A helical minibinder against a Providencia FimD/PapC domain

The binder covers a patch of β-strands and neighbouring loops on a FimD/PapC C-terminal domain-containing protein from Providencia, of which the sequence here may be one domain. The strands present aromatic and aliphatic side chains, and the loops add several charges. Each structure and each effect comes from a computed assessment of the interface; nothing is measured.

Target: MVLVHFPVKRGKRSFFTIRLADGKLAPFGALASLVTEKGELTSNDINVGIINDMGQVYLSGLEPSGTIKLKWGAKQSQQCEFQYQLLETDLNQGFYHVPVICQRKEAL

Starting binder, 75 residues: NPGSEEERERARMLLAILFHAMVKRLIQPMQEMLRRIKEGGGDDEEAEERILRMFRRKARKIFRRMKRFFMRILQ

Two binder helices lie against this patch. Each mutant is made from the best design so far and compared with it. Residues belong to the binder unless labelled as the target's.

1. V23→T + F63→Y ranks better and becomes the best design so far. In helix 1, threonine keeps valine's branched shape and its contact with target I50. In helix 2, tyrosine still lies against target F28, N52 and D53, and its hydroxyl adds a hydrogen bond to that aspartate. A59 also meets target I50. The new bond is a plausible cause, though neither replacement is tested alone.

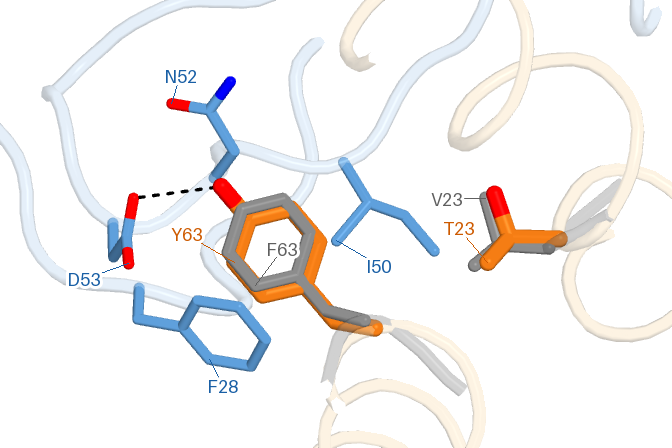
F63→Y and V23→T beside target F28, I50, N52 and D53, with old side chains gray, new ones orange and target residues blue. Dashes in these pictures mark polar contacts in a single prediction; a bond that most other predictions lack is treated as absent in the text.

2. A16→M + Q28→R ranks about the same and is not kept. Methionine extends from helix 1 past target F15 to target Q56 and H97. Arginine turns a glancing contact with target D45 into a salt bridge. Meanwhile R12 loses target M54, so gains and losses may cancel.

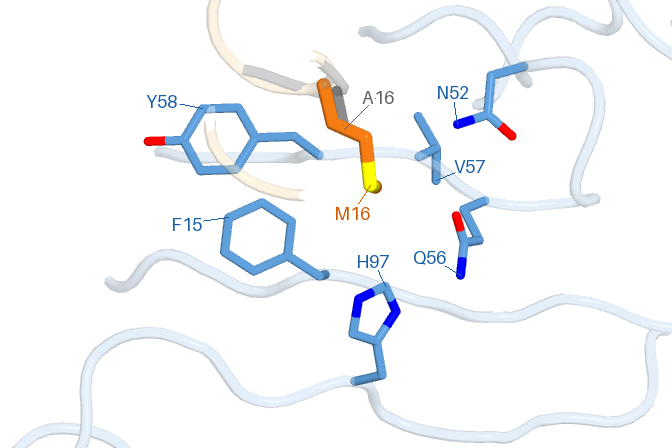
A16→M with target F15, N52, Q56, Y58 and H97.

3. M13→D + Q31→L is predicted to diminish binding and is discarded. M13 rests against target F15, F95 and H97, whereas aspartate makes only a hydrogen bond to the histidine. A short, charged side chain is probably a poor cover for these rings. Position 31, further along helix 1, only skims the target with either residue.

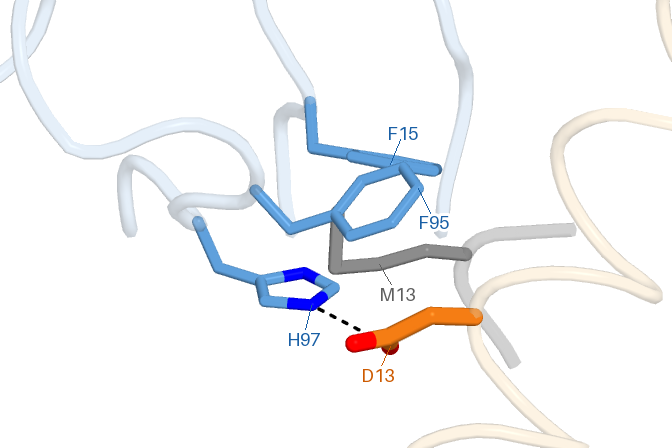
M13→D with target F15, F95 and H97.

4. R12→L + T23→D ranks far lower and is dropped. Leucine hardly reaches target M54, which arginine lies against. Aspartate still meets target I50, but placing a carboxylate against a hydrocarbon side chain is likely to cost it favorable contact with water. F19 also loses target F28 and N52, while H20 gains target I46.

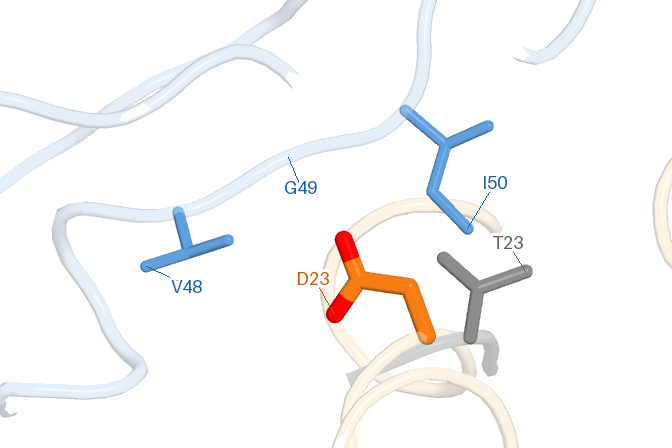
T23→D with target V48, G49 and I50.

5. K24→Q + F55→A leaves predicted binding about unchanged and is not adopted. Glutamine hydrogen-bonds to the backbone of target D45, a residue the lysine only grazes. Alanine gives up the contact that F55 makes from helix 2 with target I50, and T23 loses it too. New contacts from I27, Q31 and L52 may compensate.

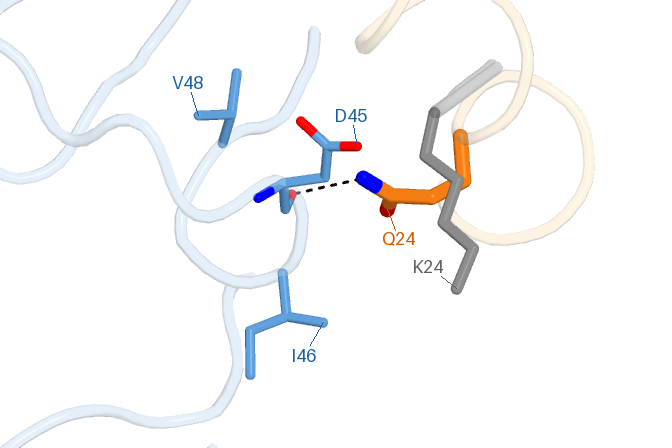
K24→Q with target D45, I46 and V48.

6. M13→R + P29→R + Q31→L is favored by the calculation, and all three replacements carry forward. Arginine's long stem keeps position 13 against target F15, as aspartate does not. Position 29 has no steady target contact, but removing a proline may regularize helix 1; nearby, I27 gains target G49 and Q28 hydrogen-bonds to target D45. Leucine 31 remains peripheral and also appears in the disfavored mutant 3, so the difference between these mutants lies at 13, 29 or both.

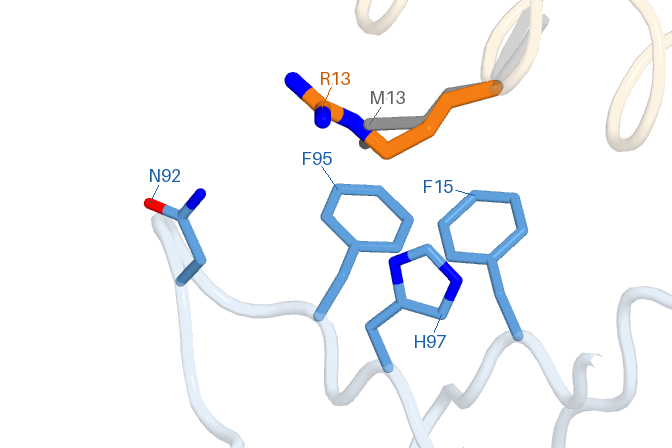
M13→R with target F15, N92, F95 and H97.

7. T23→Q + L31→Q + R60→K scores below the best design so far and is set aside. Positions 23 and 60 retain target I50 and F28, respectively, and 31 stays marginal. Elsewhere, F19 loses target F28 and N52 and E49 loses target G73, although H20 and R56 gain contacts. Glutamine may fit beside target I50 less well than compact threonine, but the cause is not isolated.

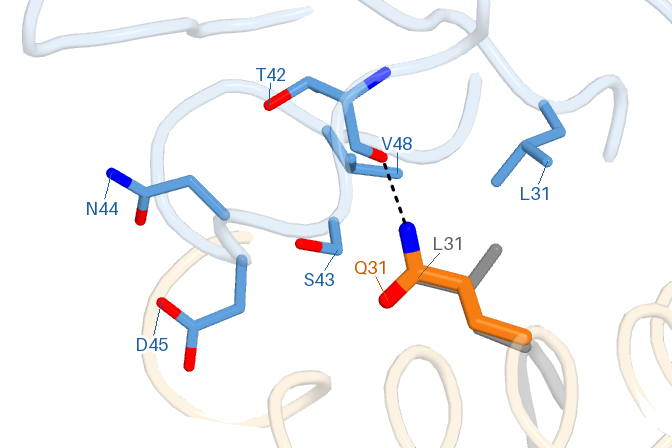
L31→Q with target L31, T42, S43, D45 and V48.

8. F19→G + L31→T + R56→H ranks far worse and is rejected. The complex cannot be modelled with confidence, so only the old contacts offer clues. F19 spans target F28, I50 and N52; glycine removes that ring and tends to destabilize a helix. From helix 2, R56 touches target F28 and G29 and hydrogen-bonds to the backbone of target W72, which histidine may be unable to reach. Either loss could matter.

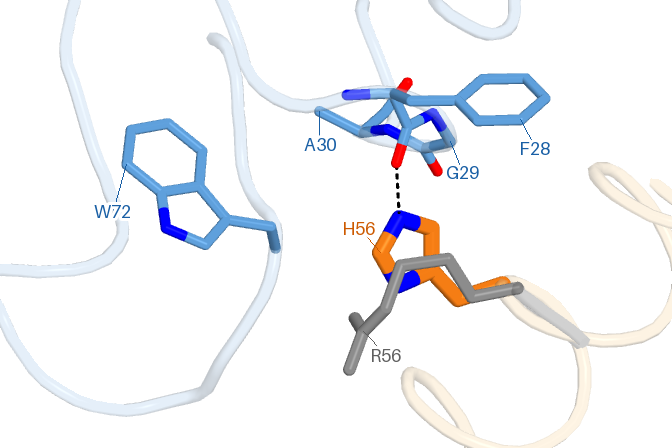
R56→H with target F28, G29, A30 and W72.

9. K24→Q + R56→Q scores level with the best design so far, which stays in place. Glutamine 56 loses target F28 but preserves the contact with target G29 and the bond to the backbone of target W72. A flexible, neutral hydrogen-bond donor thus appears adequate here. Position 24 only brushes the target before and after.

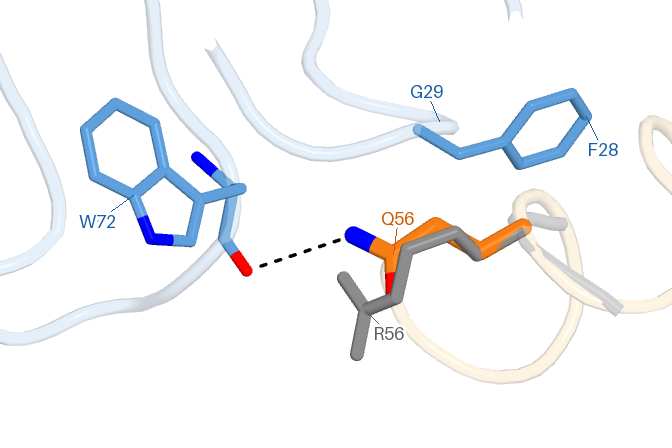
R56→Q with target F28, G29 and W72.

10. A16→L + E49→D makes little difference to the ranking and is not retained. Leucine adds target N52 and Q56 to the contact with target F15. In helix 2, the shorter aspartate keeps the hydrogen bond to the backbone of target A74 but no longer nestles against target G73 and A74. F19 again loses target F28 and N52, so that loss does not always bring a lower rank.

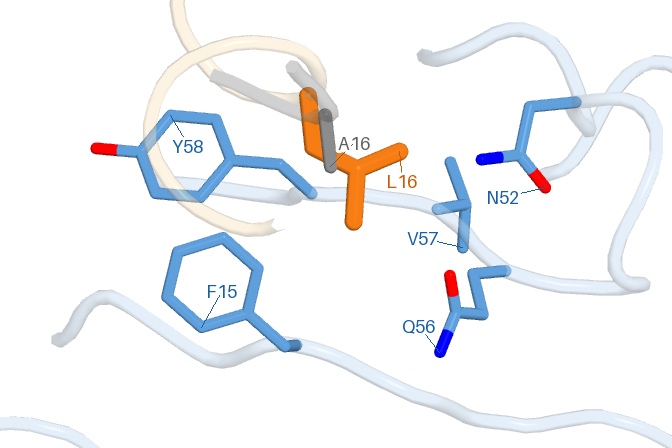
A16→L with target F15, N52, Q56 and Y58.

11. L31→P + E49→Y is strongly disfavored by the calculation and is abandoned. Proline touches target S43 and N44, but it lacks the backbone NH needed for helical hydrogen bonding and may distort helix 1. Tyrosine 49 makes no lasting contact, forfeiting the bond to the target A74 backbone that both acidic residues provide. Both are plausible penalties.

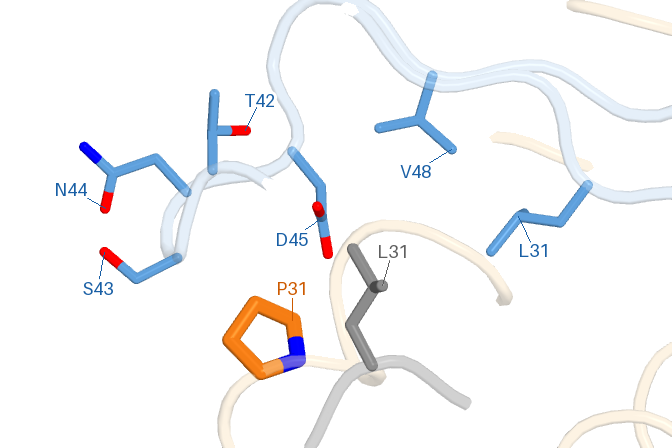
L31→P with target L31, T42, S43, N44 and V48.

12. Q28→N + L31→M + R56→Y ranks much lower and goes no further. Asparagine preserves the hydrogen bond to target D45, and methionine finds target L41. Tyrosine retains target F28 but loses target G29 and the bond to the target W72 backbone. A rigid ring may suit this spot less well than flexible arginine or glutamine, though the other replacements could contribute.

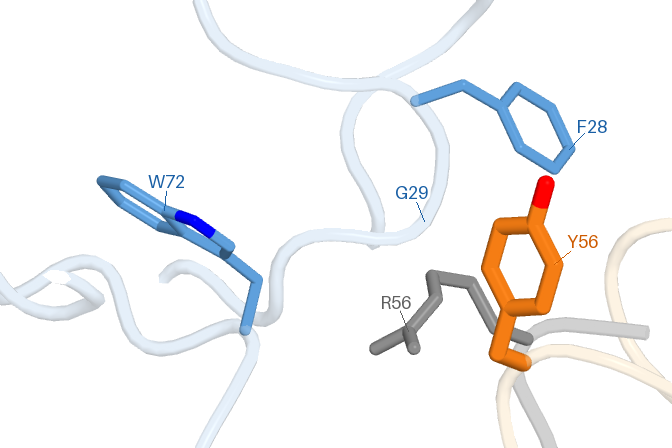
R56→Y with target F28, G29 and W72.

13. Q28→R + M66→I is predicted to boost binding and becomes the best design so far. Arginine exchanges a neutral hydrogen bond to target D45 for a salt bridge. H20 moves its backbone hydrogen bond from target V48 to target Y58, and R56 loses target F28. Position 66 in helix 2 has no steady target contact, so any effect is presumably indirect. The same salt bridge brings no net gain in mutant 2, so its value may depend on the accompanying residues.

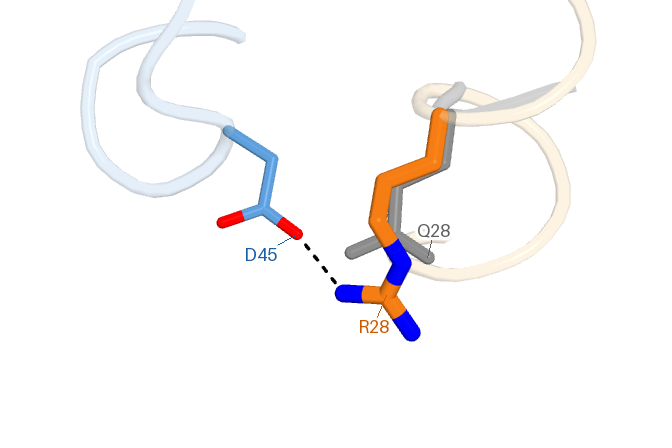
Q28→R with target D45.

14. I27→V + L52→F produces no clear change in rank and is left aside. Valine stays on target V48 and I50, trading target G49 for target L31. Phenylalanine in helix 2 spreads from target G73 to target K71 and W72. R56 regains target F28 but loses target G29 and its bond to target W72, so that bond appears dispensable in this setting.

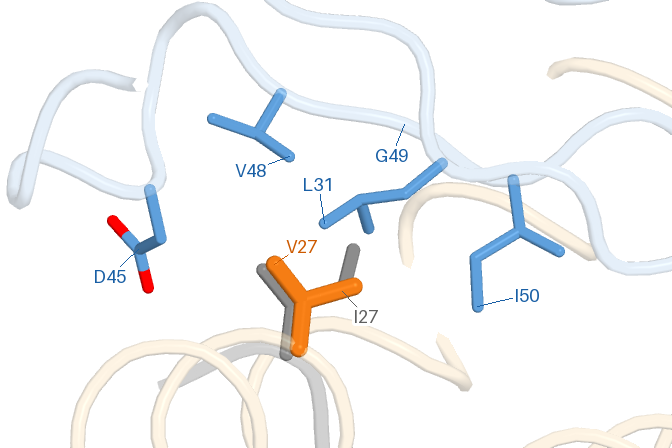
I27→V with target L31, V48, G49 and I50.

15. E48→D + K67→D ranks worse and is not kept. Aspartate 48 maintains the salt bridge to target K71 and the contact with target A74, with less packing against the lysine. Further along helix 2, reversing the charge at 67 removes the salt bridge to target D53 and may introduce repulsion. This seems the likelier cause.

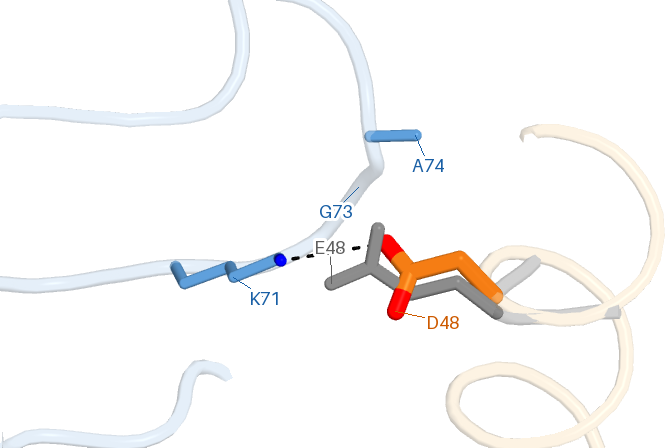
E48→D with target K71, G73 and A74.

16. R12→Y + K67→Y scores below the best design so far and is dropped. Tyrosine 12 keeps the contact with target M54, but tyrosine 67 offers nothing in place of the salt bridge to target D53. F55 also loses target L31, while R56 gains target F28. Two different mutants now lose this bridge and rank lower, which supports a role for K67 without isolating it.

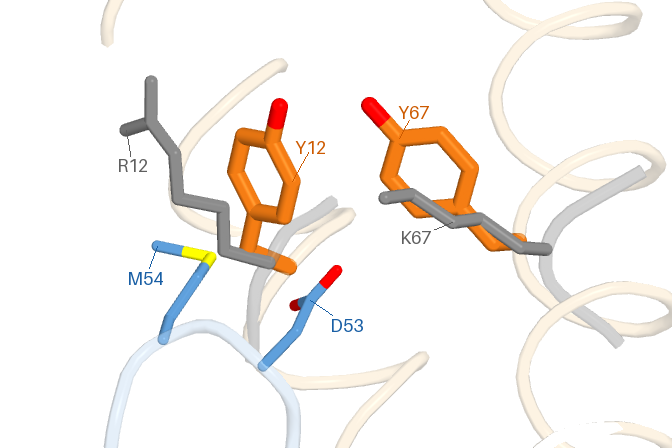
R12→Y and K67→Y with target D53 and M54.

17. E9→A + M30→T + Q75→N ranks about equally and is not adopted. Neither position 9 in helix 1 nor position 75 at the chain's end makes steady target contact, before or after. The shorter threonine loses methionine's contact with target L31, suggesting that this contact contributes little.

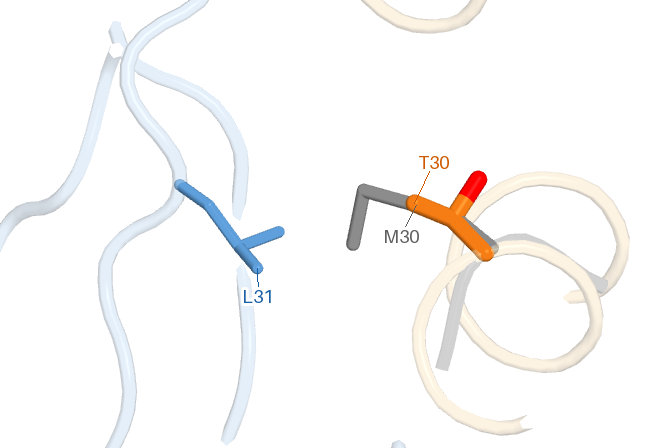
M30→T with target L31.

The best design overall is mutant 13, which ranks far higher than the start and has a confidently predicted interface. It carries M13→R + V23→T + Q28→R + P29→R + Q31→L + F63→Y + M66→I.

Final binder: NPGSEEERERARRLLAILFHAMTKRLIRRMLEMLRRIKEGGGDDEEAEERILRMFRRKARKIYRRIKRFFMRILQ

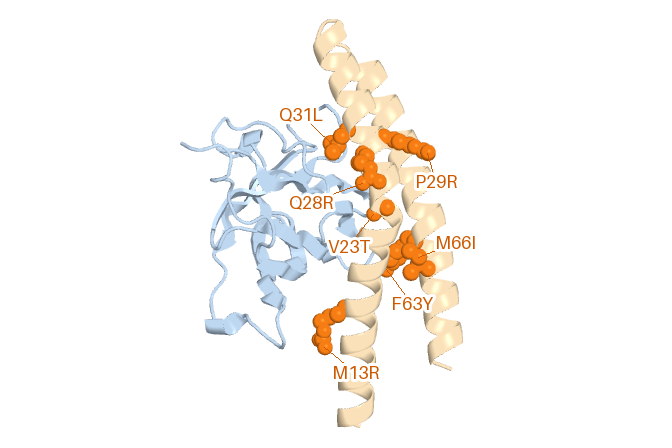
The whole final complex, with the target pale blue, the binder pale orange and side chains that differ from the start shown as orange spheres.

The predictions favor a binder that covers the target's nonpolar strand residues with largely nonpolar side chains. Aromatic F19 spans target F28, I50 and N52, while compact, uncharged T23 joins I27, F55 and A59 around target I50. The long side chain of R13, together with A16 and I17, covers target F15, and H20 lies against target Y58 and hydrogen-bonds to its backbone.

Around this core, the favored design matches the charges of the target: R28 with target D45, K67 with target D53, and an acid at 48 with target K71. Y63 both covers target F28 and hydrogen-bonds to target D53. An acid at 49 and a flexible donor at 56 suit the backbone of the target's W72 to A74 loop. Extra bulk at 16 or 52 adds contacts without a net predicted gain.

Since replacements are always tested in groups, the cautions are inferences. The predictions argue against aspartate at 13 or 23, glycine at 19, proline at 31, rings at 49 or 56, and giving up the positive charge at 67. Both mutants that replace R12 also rank lower.